# Design review: a minibinder against a Sigma-70-like protein

A tyrosine stands out on the helical face of this target, a Sigma-70-like protein from *Dinghuibacter silviterrae*, with both small nonpolar and charged side chains around it. The binder is an 87-residue miniprotein. All structures and outcomes here are computed predictions, untested by experiment.

Target sequence: MDMSIQKTPEHDLSDLLTGIRKGDLFAFKKVVALYQDFVNEACFAVLRNKDQAIEAGSRVFQMLWDNRSDISSRTLIKTYLTMAAYEVCKAQRRGSVPETPAIIPREKRTVRR

Starting binder: SRMRREVLRILRKYRRVAEEFEGEDREQALEAIREAEELVESGAEMELILYALFYVRTLIYMGLRRAGVSVEEALEVVEDARELFAA

Predicted complex (target, then binder):
């Protein structure tokens, strides 16, 4: 399975996020096509179960869509998807609801050194 | 901290693996490792460091698989980082 990210000549990746934030379903479908294999493999490497990994991957993209208006316009799509995959897999192993990923949570989690 | 030292140890291991990858896989993995190391050295929040490590781990796993390493062997290489994510 080819895991490389294809470059889209007509669309910058930041343009895809901008479209997603505004509810552009075409932009969302492009992101799914570009990142589905990455997300599924990330989840499989944690969950070690193909059916669970596919289910987790679907939740990752659902989180991107459902939270689209709250995502900073400066966030890289791959960064968000990575954070979401981490949170979904963590929640799956605990049997809990995944936390919404954010680069900066509503409050600081730890103090820097 | 102990956790930051553990992350750096794992990243050093992953760098040795990534150096054997070819082409884009090698470049992408090494760059991700550098970015994760920078987060540790700059004193970033541990949660952000763990996100970066998760990304690196995924690239290492996928690169091994593309190089023909079996699922079981590739999972074994990245197993040590799995425990950091279990918390």
């Amino acid at each position: 399975m080819d895991m490389s990210i294809q470059k889209t000549p007509e669309h910058d990746l930041s343009d895809l996020l901008t479209g997603i934030r505004k509810g552009d379903l075409f932009a969302f479908k492009k992101v799914v096509a570009l990142y589905q294999d990455f997300v599924n493999e990330a989840c499989f490497a944690v969950l070690r179960n193909k059916d669970q990994a596919i289910e987790a991957g679907s939740r990752v993209f659902q989180m991107l869509w459902d939270n689209r208006s709250d995502i900073s316009s400066r966030t890289l799509i791959k960064t968000y998807l990575t954070m979401a995959a981490y949170e979904v897999c963590k929640a799956q192993r605990r049997g809990s609801v995944p936390e919404t990923p954010a680069i900066i949570p509503r409050e600081k989690r730890t103090v820097r050194r | 901290s102990r956790m930051r030292r553990e992350v750096l140890r794992i990243l050093r291991k992953y760098r040795r693996v990534a150096e054997e990858f070819e082409g884009e896989d090698r470049e992408q993995a090494l760059e991700a490792i550098r970015e994760a190391e920078e987060l540790v050295e700059s004193g970033a929040e541990m949660e952000l460091i763990l996100y970066a490590l998760f990304y690196v781990r995924t690239l290492i796993y996928m690169g091994l698989r593309r190089a023909g390493v079996s699922v079981e062997e590739a999972l074994e290489v990245v197993e040590d980082a799995r425990e950091l994510f279990a918390a």

Binder helices 3 and 4 form most of the starting interface. Binder Y51, F54 and F85 gather around that tyrosine, target Y86, while binder Y55, T58 and M62 meet target F38. Each mutant is made from and compared with the baseline, the best design so far.

## 1. Y55E and E79W

Together, Y55E and E79W are predicted to impair binding severely. On helix 3, binder Y55 lies against target F38, K78 and T82, whereas glutamate reaches only T82. On helix 4, tryptophan still touches target R48 but cannot replace the salt bridge from binder E79. Either loss could matter, and neither mutation is kept.

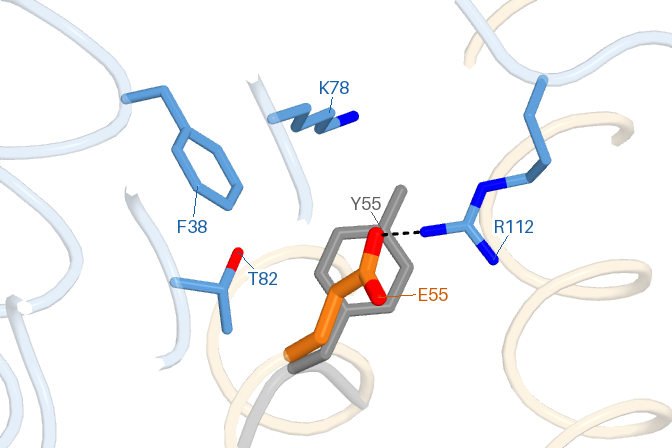
Y55E near target F38, K78 and T82, with the old side chain gray, the new one orange and target residues blue. In every panel, a dashed line is a polar contact in that particular model; the text counts only contacts that most of the models share.

## 2. V71A and A86P

With V71A and A86P, both on helix 4, the binder is expected to bind less avidly. Alanine loses valine's contact with target F44. Proline gains contacts with target Y86, K90 and R93, but may distort the helix end. The binder shifts, and its Y61 also leaves target F44. The baseline stands.

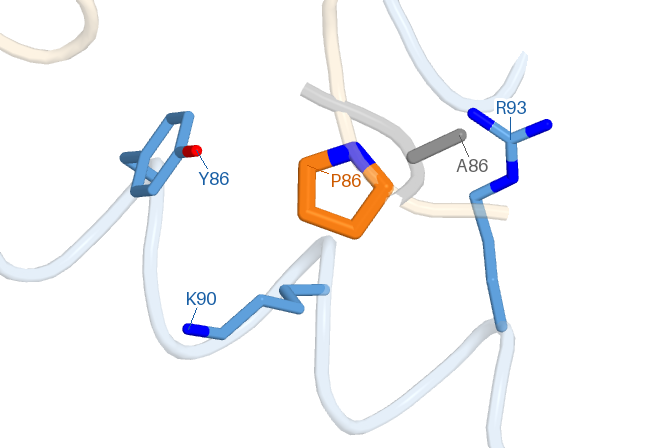
A86P beside target Y86, K90 and R93.

## 3. E45L and E47R

The E45L and E47R mutant is modelled as binding more tightly than the baseline. Binder E47, on helix 3, sits near the like charge of target E87. Arginine instead forms salt bridges with target E87 and E99 and touches Y86, despite the nearby positive K90. Leucine, in a loop, makes no steady contact, so charge reversal is the likelier cause, though it is not isolated. Both mutations enter the baseline.

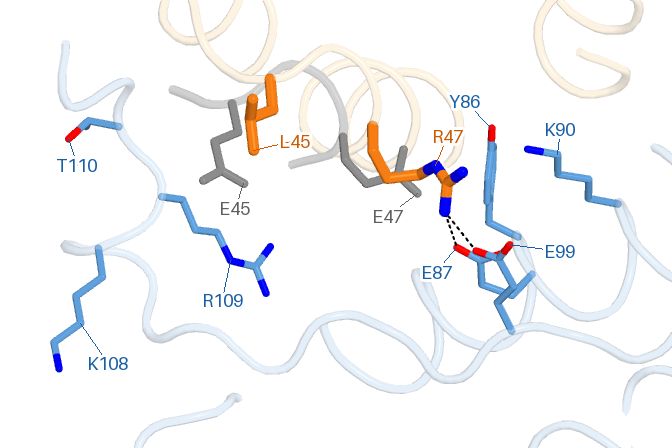
E47R and E45L with target residues including Y86, E87, K90 and E99.

## 4. E79S

The predicted effect of E79S on target engagement is negligible. Serine gives up the helix 4 salt bridge to target R48 and only grazes that residue. The bridge may be worth little, as is common when water competes for the charges. The binder keeps E79.

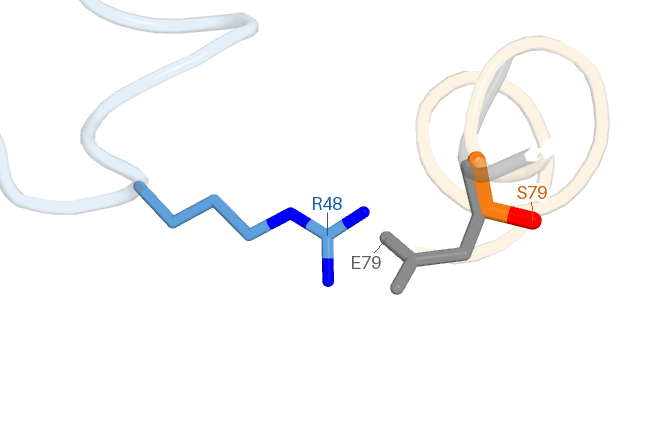
E79S beside target R48.

## 5. T58I and M62R

For this binder, T58I with M62R greatly hinders predicted binding. On helix 3, isoleucine retains threonine's contacts with target F38 and A42, while arginine keeps methionine's contact with target E41 but loses F38. Binder F54 also leaves target A42. Crowding or lost nonpolar cover could be responsible, and the pair is dropped.

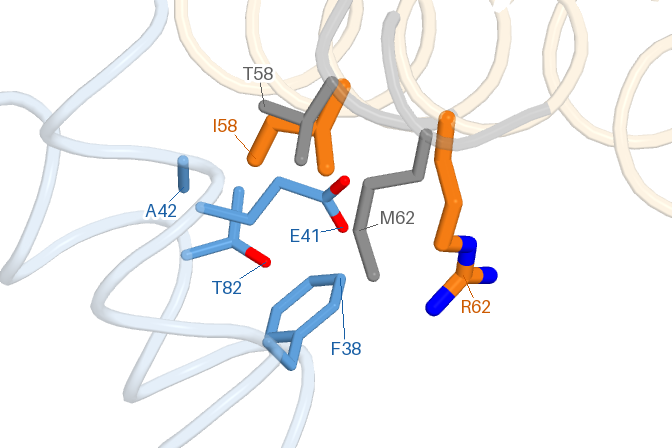
T58I and M62R near target F38, E41, A42 and T82.

## 6. L45F

L45F likely leaves complex formation unaffected in the model. Neither side chain at this loop position holds a steady contact, and a new one between binder L48 and target I104 brings no evident gain. The binder keeps L45.

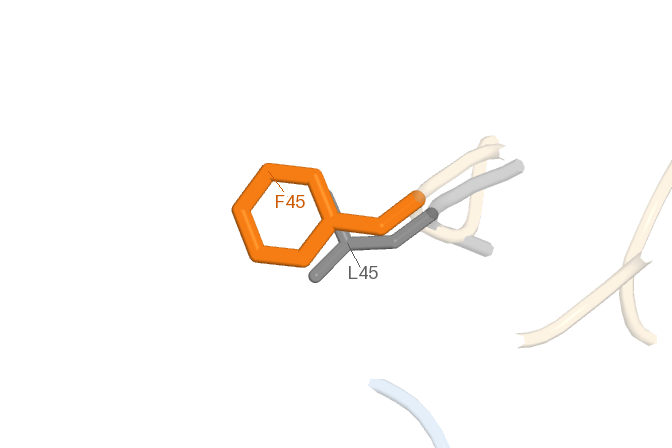
L45F, with no target residue close enough to draw.

## 7. T58L

T58L is predicted to impair binding severely. Leucine meets target F38 and A42 just as threonine does, so the contacts alone do not explain the drop. Binder Y55 loses its hydrogen bond to target K78, but that also happens harmlessly with E79S. Since isoleucine also appears in a much poorer mutant, this position probably needs threonine's small size or its hydroxyl. Threonine stays.

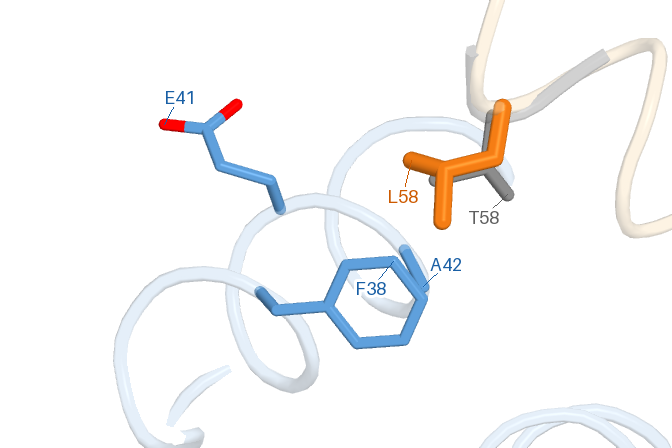
T58L near target F38, E41 and A42.

## 8. E83D

With E83D, the binder is expected to bind much as before. The shorter acid on helix 4 loses the salt bridge to target R93, suggesting that this ion pair is also dispensable. The baseline is unchanged.

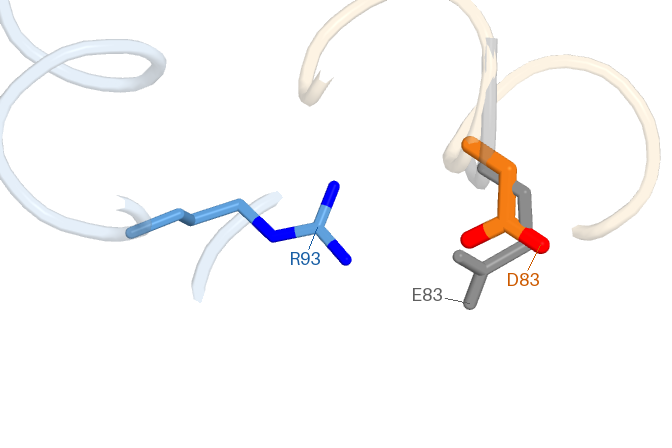
E83D with target R93.

## 9. Y61R

The Y61R mutant is modelled as binding far less tightly than the baseline. The helix 3 tyrosine rests against target F44 and A45. Arginine keeps target A45 and gains a salt bridge to E41, but abandons F44, and binder R82 loses its hydrogen bond to the target V46 backbone. An ion pair apparently cannot replace the aromatic contact, and tyrosine stays.

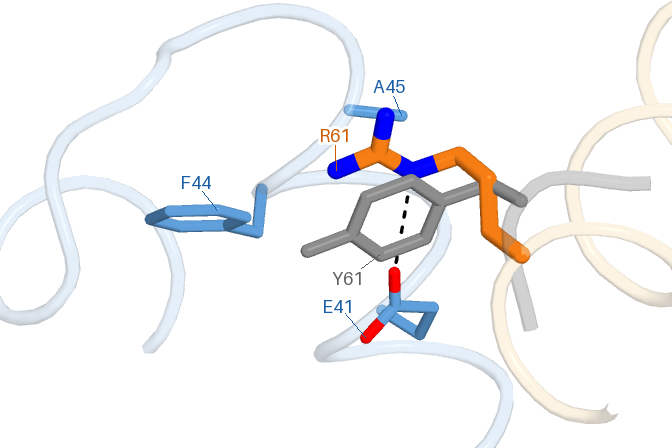
Y61R near target E41, F44 and A45.

## 10. L48M and V71I

With L48M and V71I, computed target engagement is comparable to the baseline. Methionine on helix 3 reaches target I103 and P105, where leucine has no steady partner, and isoleucine preserves valine's contact with target F44. The extra contact yields no net benefit, and neither mutation is kept.

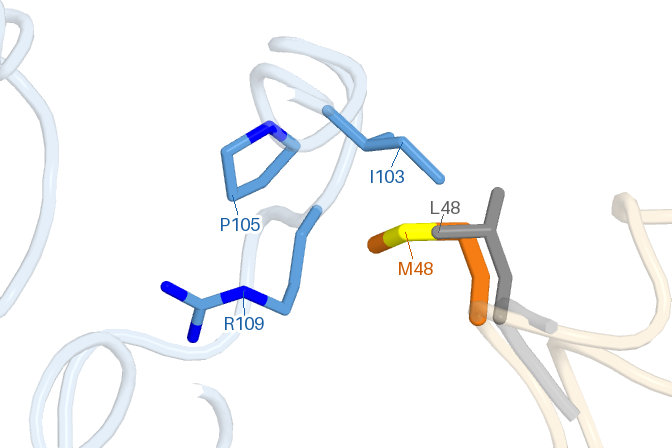
L48M near target I103, P105 and R109.

## 11. F54L

For this binder, F54L hinders predicted binding. The helix 3 phenylalanine spans target A42, V46, A85 and Y86. Leucine touches target T82 in place of A85, and binder Y61 slips from target F44 and A45 toward E41. A broad ring may fill this site better and help seat the helix. Phenylalanine stays.

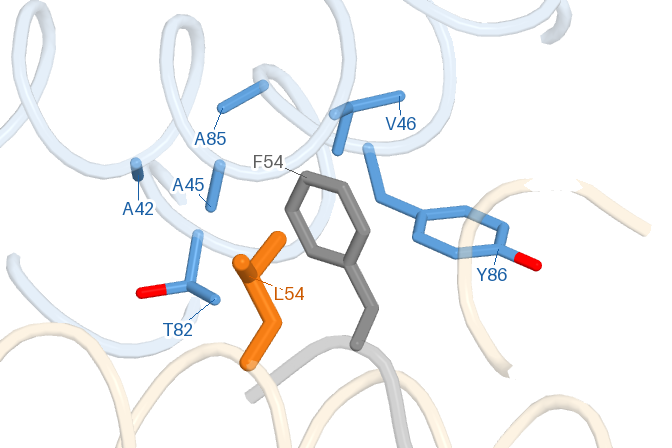
F54L among target A42, V46, T82, A85 and Y86.

## 12. L50N and L75F

L50N with L75F is expected to disfavor complex formation. Asparagine on helix 3 still meets target Y86, but offers the ring a polar amide instead of hydrocarbon. Phenylalanine on helix 4 trades target A45 for F44 and retains R48. The effects cannot be separated, and both leucines stay.

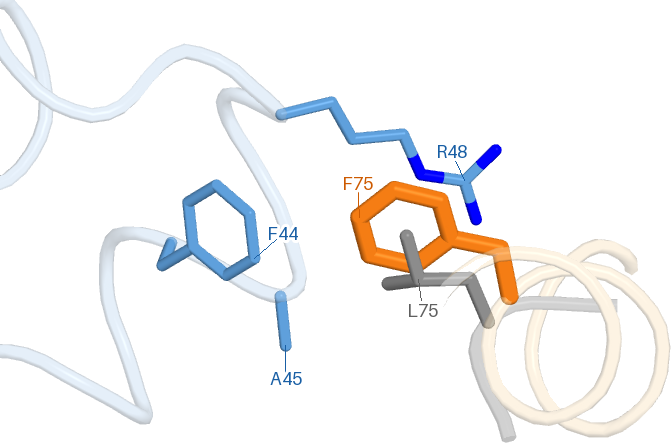
L75F near target F44, A45 and R48.

## 13. A44R and Y55R

A44R and Y55R together are predicted to impair binding severely. Binder loop position 44 has no steady contact before or after. At binder position 55, arginine loses target F38 and replaces a hydrogen bond to target K78 with a like-charge encounter. Mutants carrying either charge here fare badly, which points to the missing ring, although neither isolates it. The baseline stands.

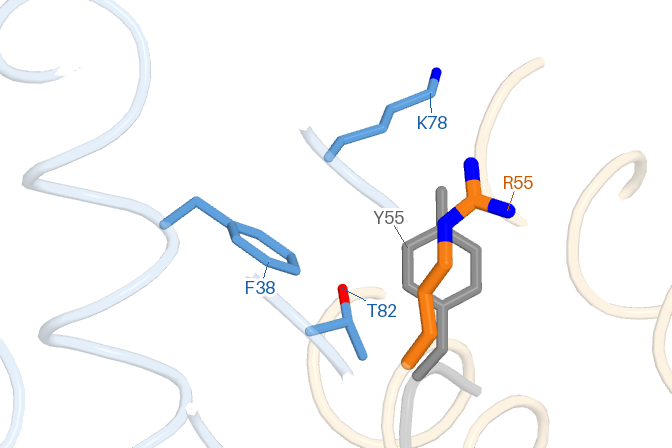
Y55R near target F38, K78 and T82.

## 14. R57H

With R57H, the binder is expected to bind more avidly. The helix 3 arginine donates a hydrogen bond to the backbone of target A45 but lies near positive target R48. Histidine, mostly neutral, rests against A45 instead, and binder F85 gains contact with target V46. Relief of repulsion plausibly outweighs the lost bond. R57H joins the baseline.

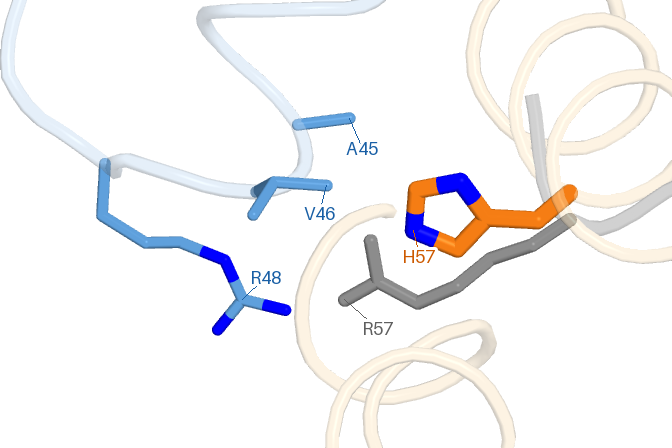
R57H near target A45, V46 and R48.

## 15. F54Y and F85M

The F54Y and F85M mutant is modelled as binding about as tightly as the baseline. Tyrosine preserves the ring's contacts and adds a hydrogen bond to the target A42 backbone. Methionine on helix 4 keeps target Y86 but loses V46. The mutations may each be neutral or may cancel, and neither is kept.

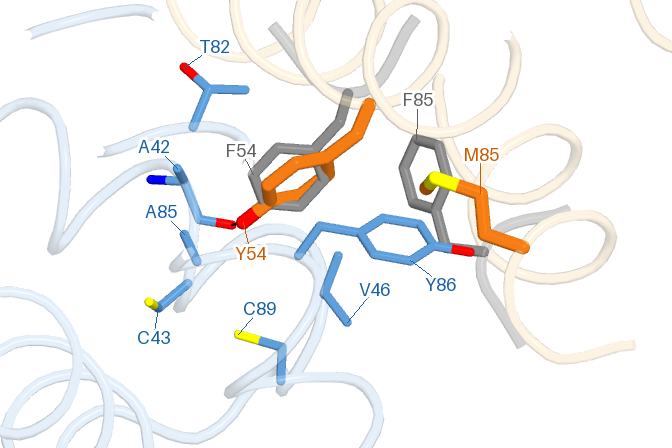
F54Y and F85M among target A42, V46, T82, A85 and Y86.

## 16. R82F and F85V

R82F with F85V likely disfavors complex formation in the model. On helix 4, phenylalanine removes a positive charge near target R48 and R93, but loses hydrogen bonds to target R93 and the V46 backbone. Valine touches target Y86 without reaching V46. These losses seem to outweigh any electrostatic relief, and the pair is dropped.

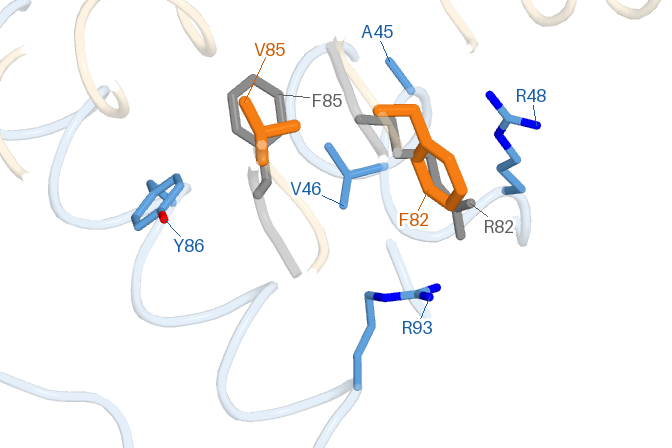
R82F and F85V near target V46, R48, Y86 and R93.

## The resulting design

The best design carries E45L, E47R and R57H. It is predicted to bind far better than the start, with a confidently modelled interface.

Final binder: SRMRREVLRILRKYRRVAEEFEGEDREQALEAIREAEELVESGALMRLILYALFYVHTLIYMGLRRAGVSVEEALEVVEDARELFAA

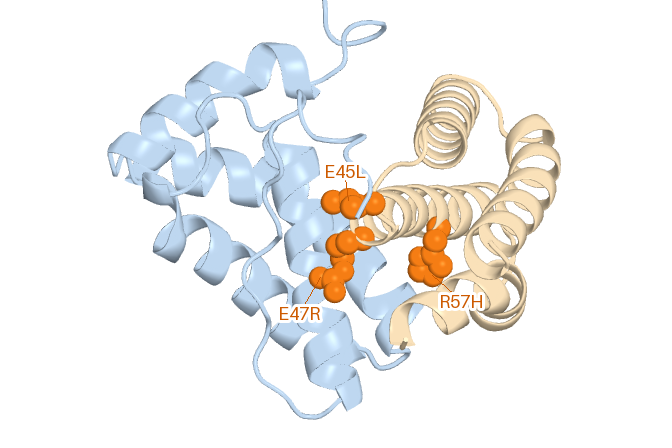
The final complex, with the target pale blue, the binder pale orange and the side chains that differ from the start as orange spheres.

## What this target wants

The predictions favor an aromatic face on binder helix 3: a ring at 54 between target A42, V46 and Y86, tyrosine at 55 against target F38 and K78, and tyrosine at 61 against target F44. Among these rings, binder position 58 does best as a small threonine. Binder L50, M62, V71, L75 and F85 supply nonpolar contact, and binder R82 supplies hydrogen bonds, though the evidence for each comes from paired mutations. Binder Y51 contacts target M83, Y86 and E87 but is never varied.

For charge, the predictions favor arginine at binder position 47, facing target E87, and histidine over arginine at 57, near target R48. The salt bridges from binder E79 and E83 appear individually expendable. The changes to avoid, on these predictions, are larger aliphatic side chains at binder position 58, leucine at 54, and charged replacements for the rings at 55 and 61.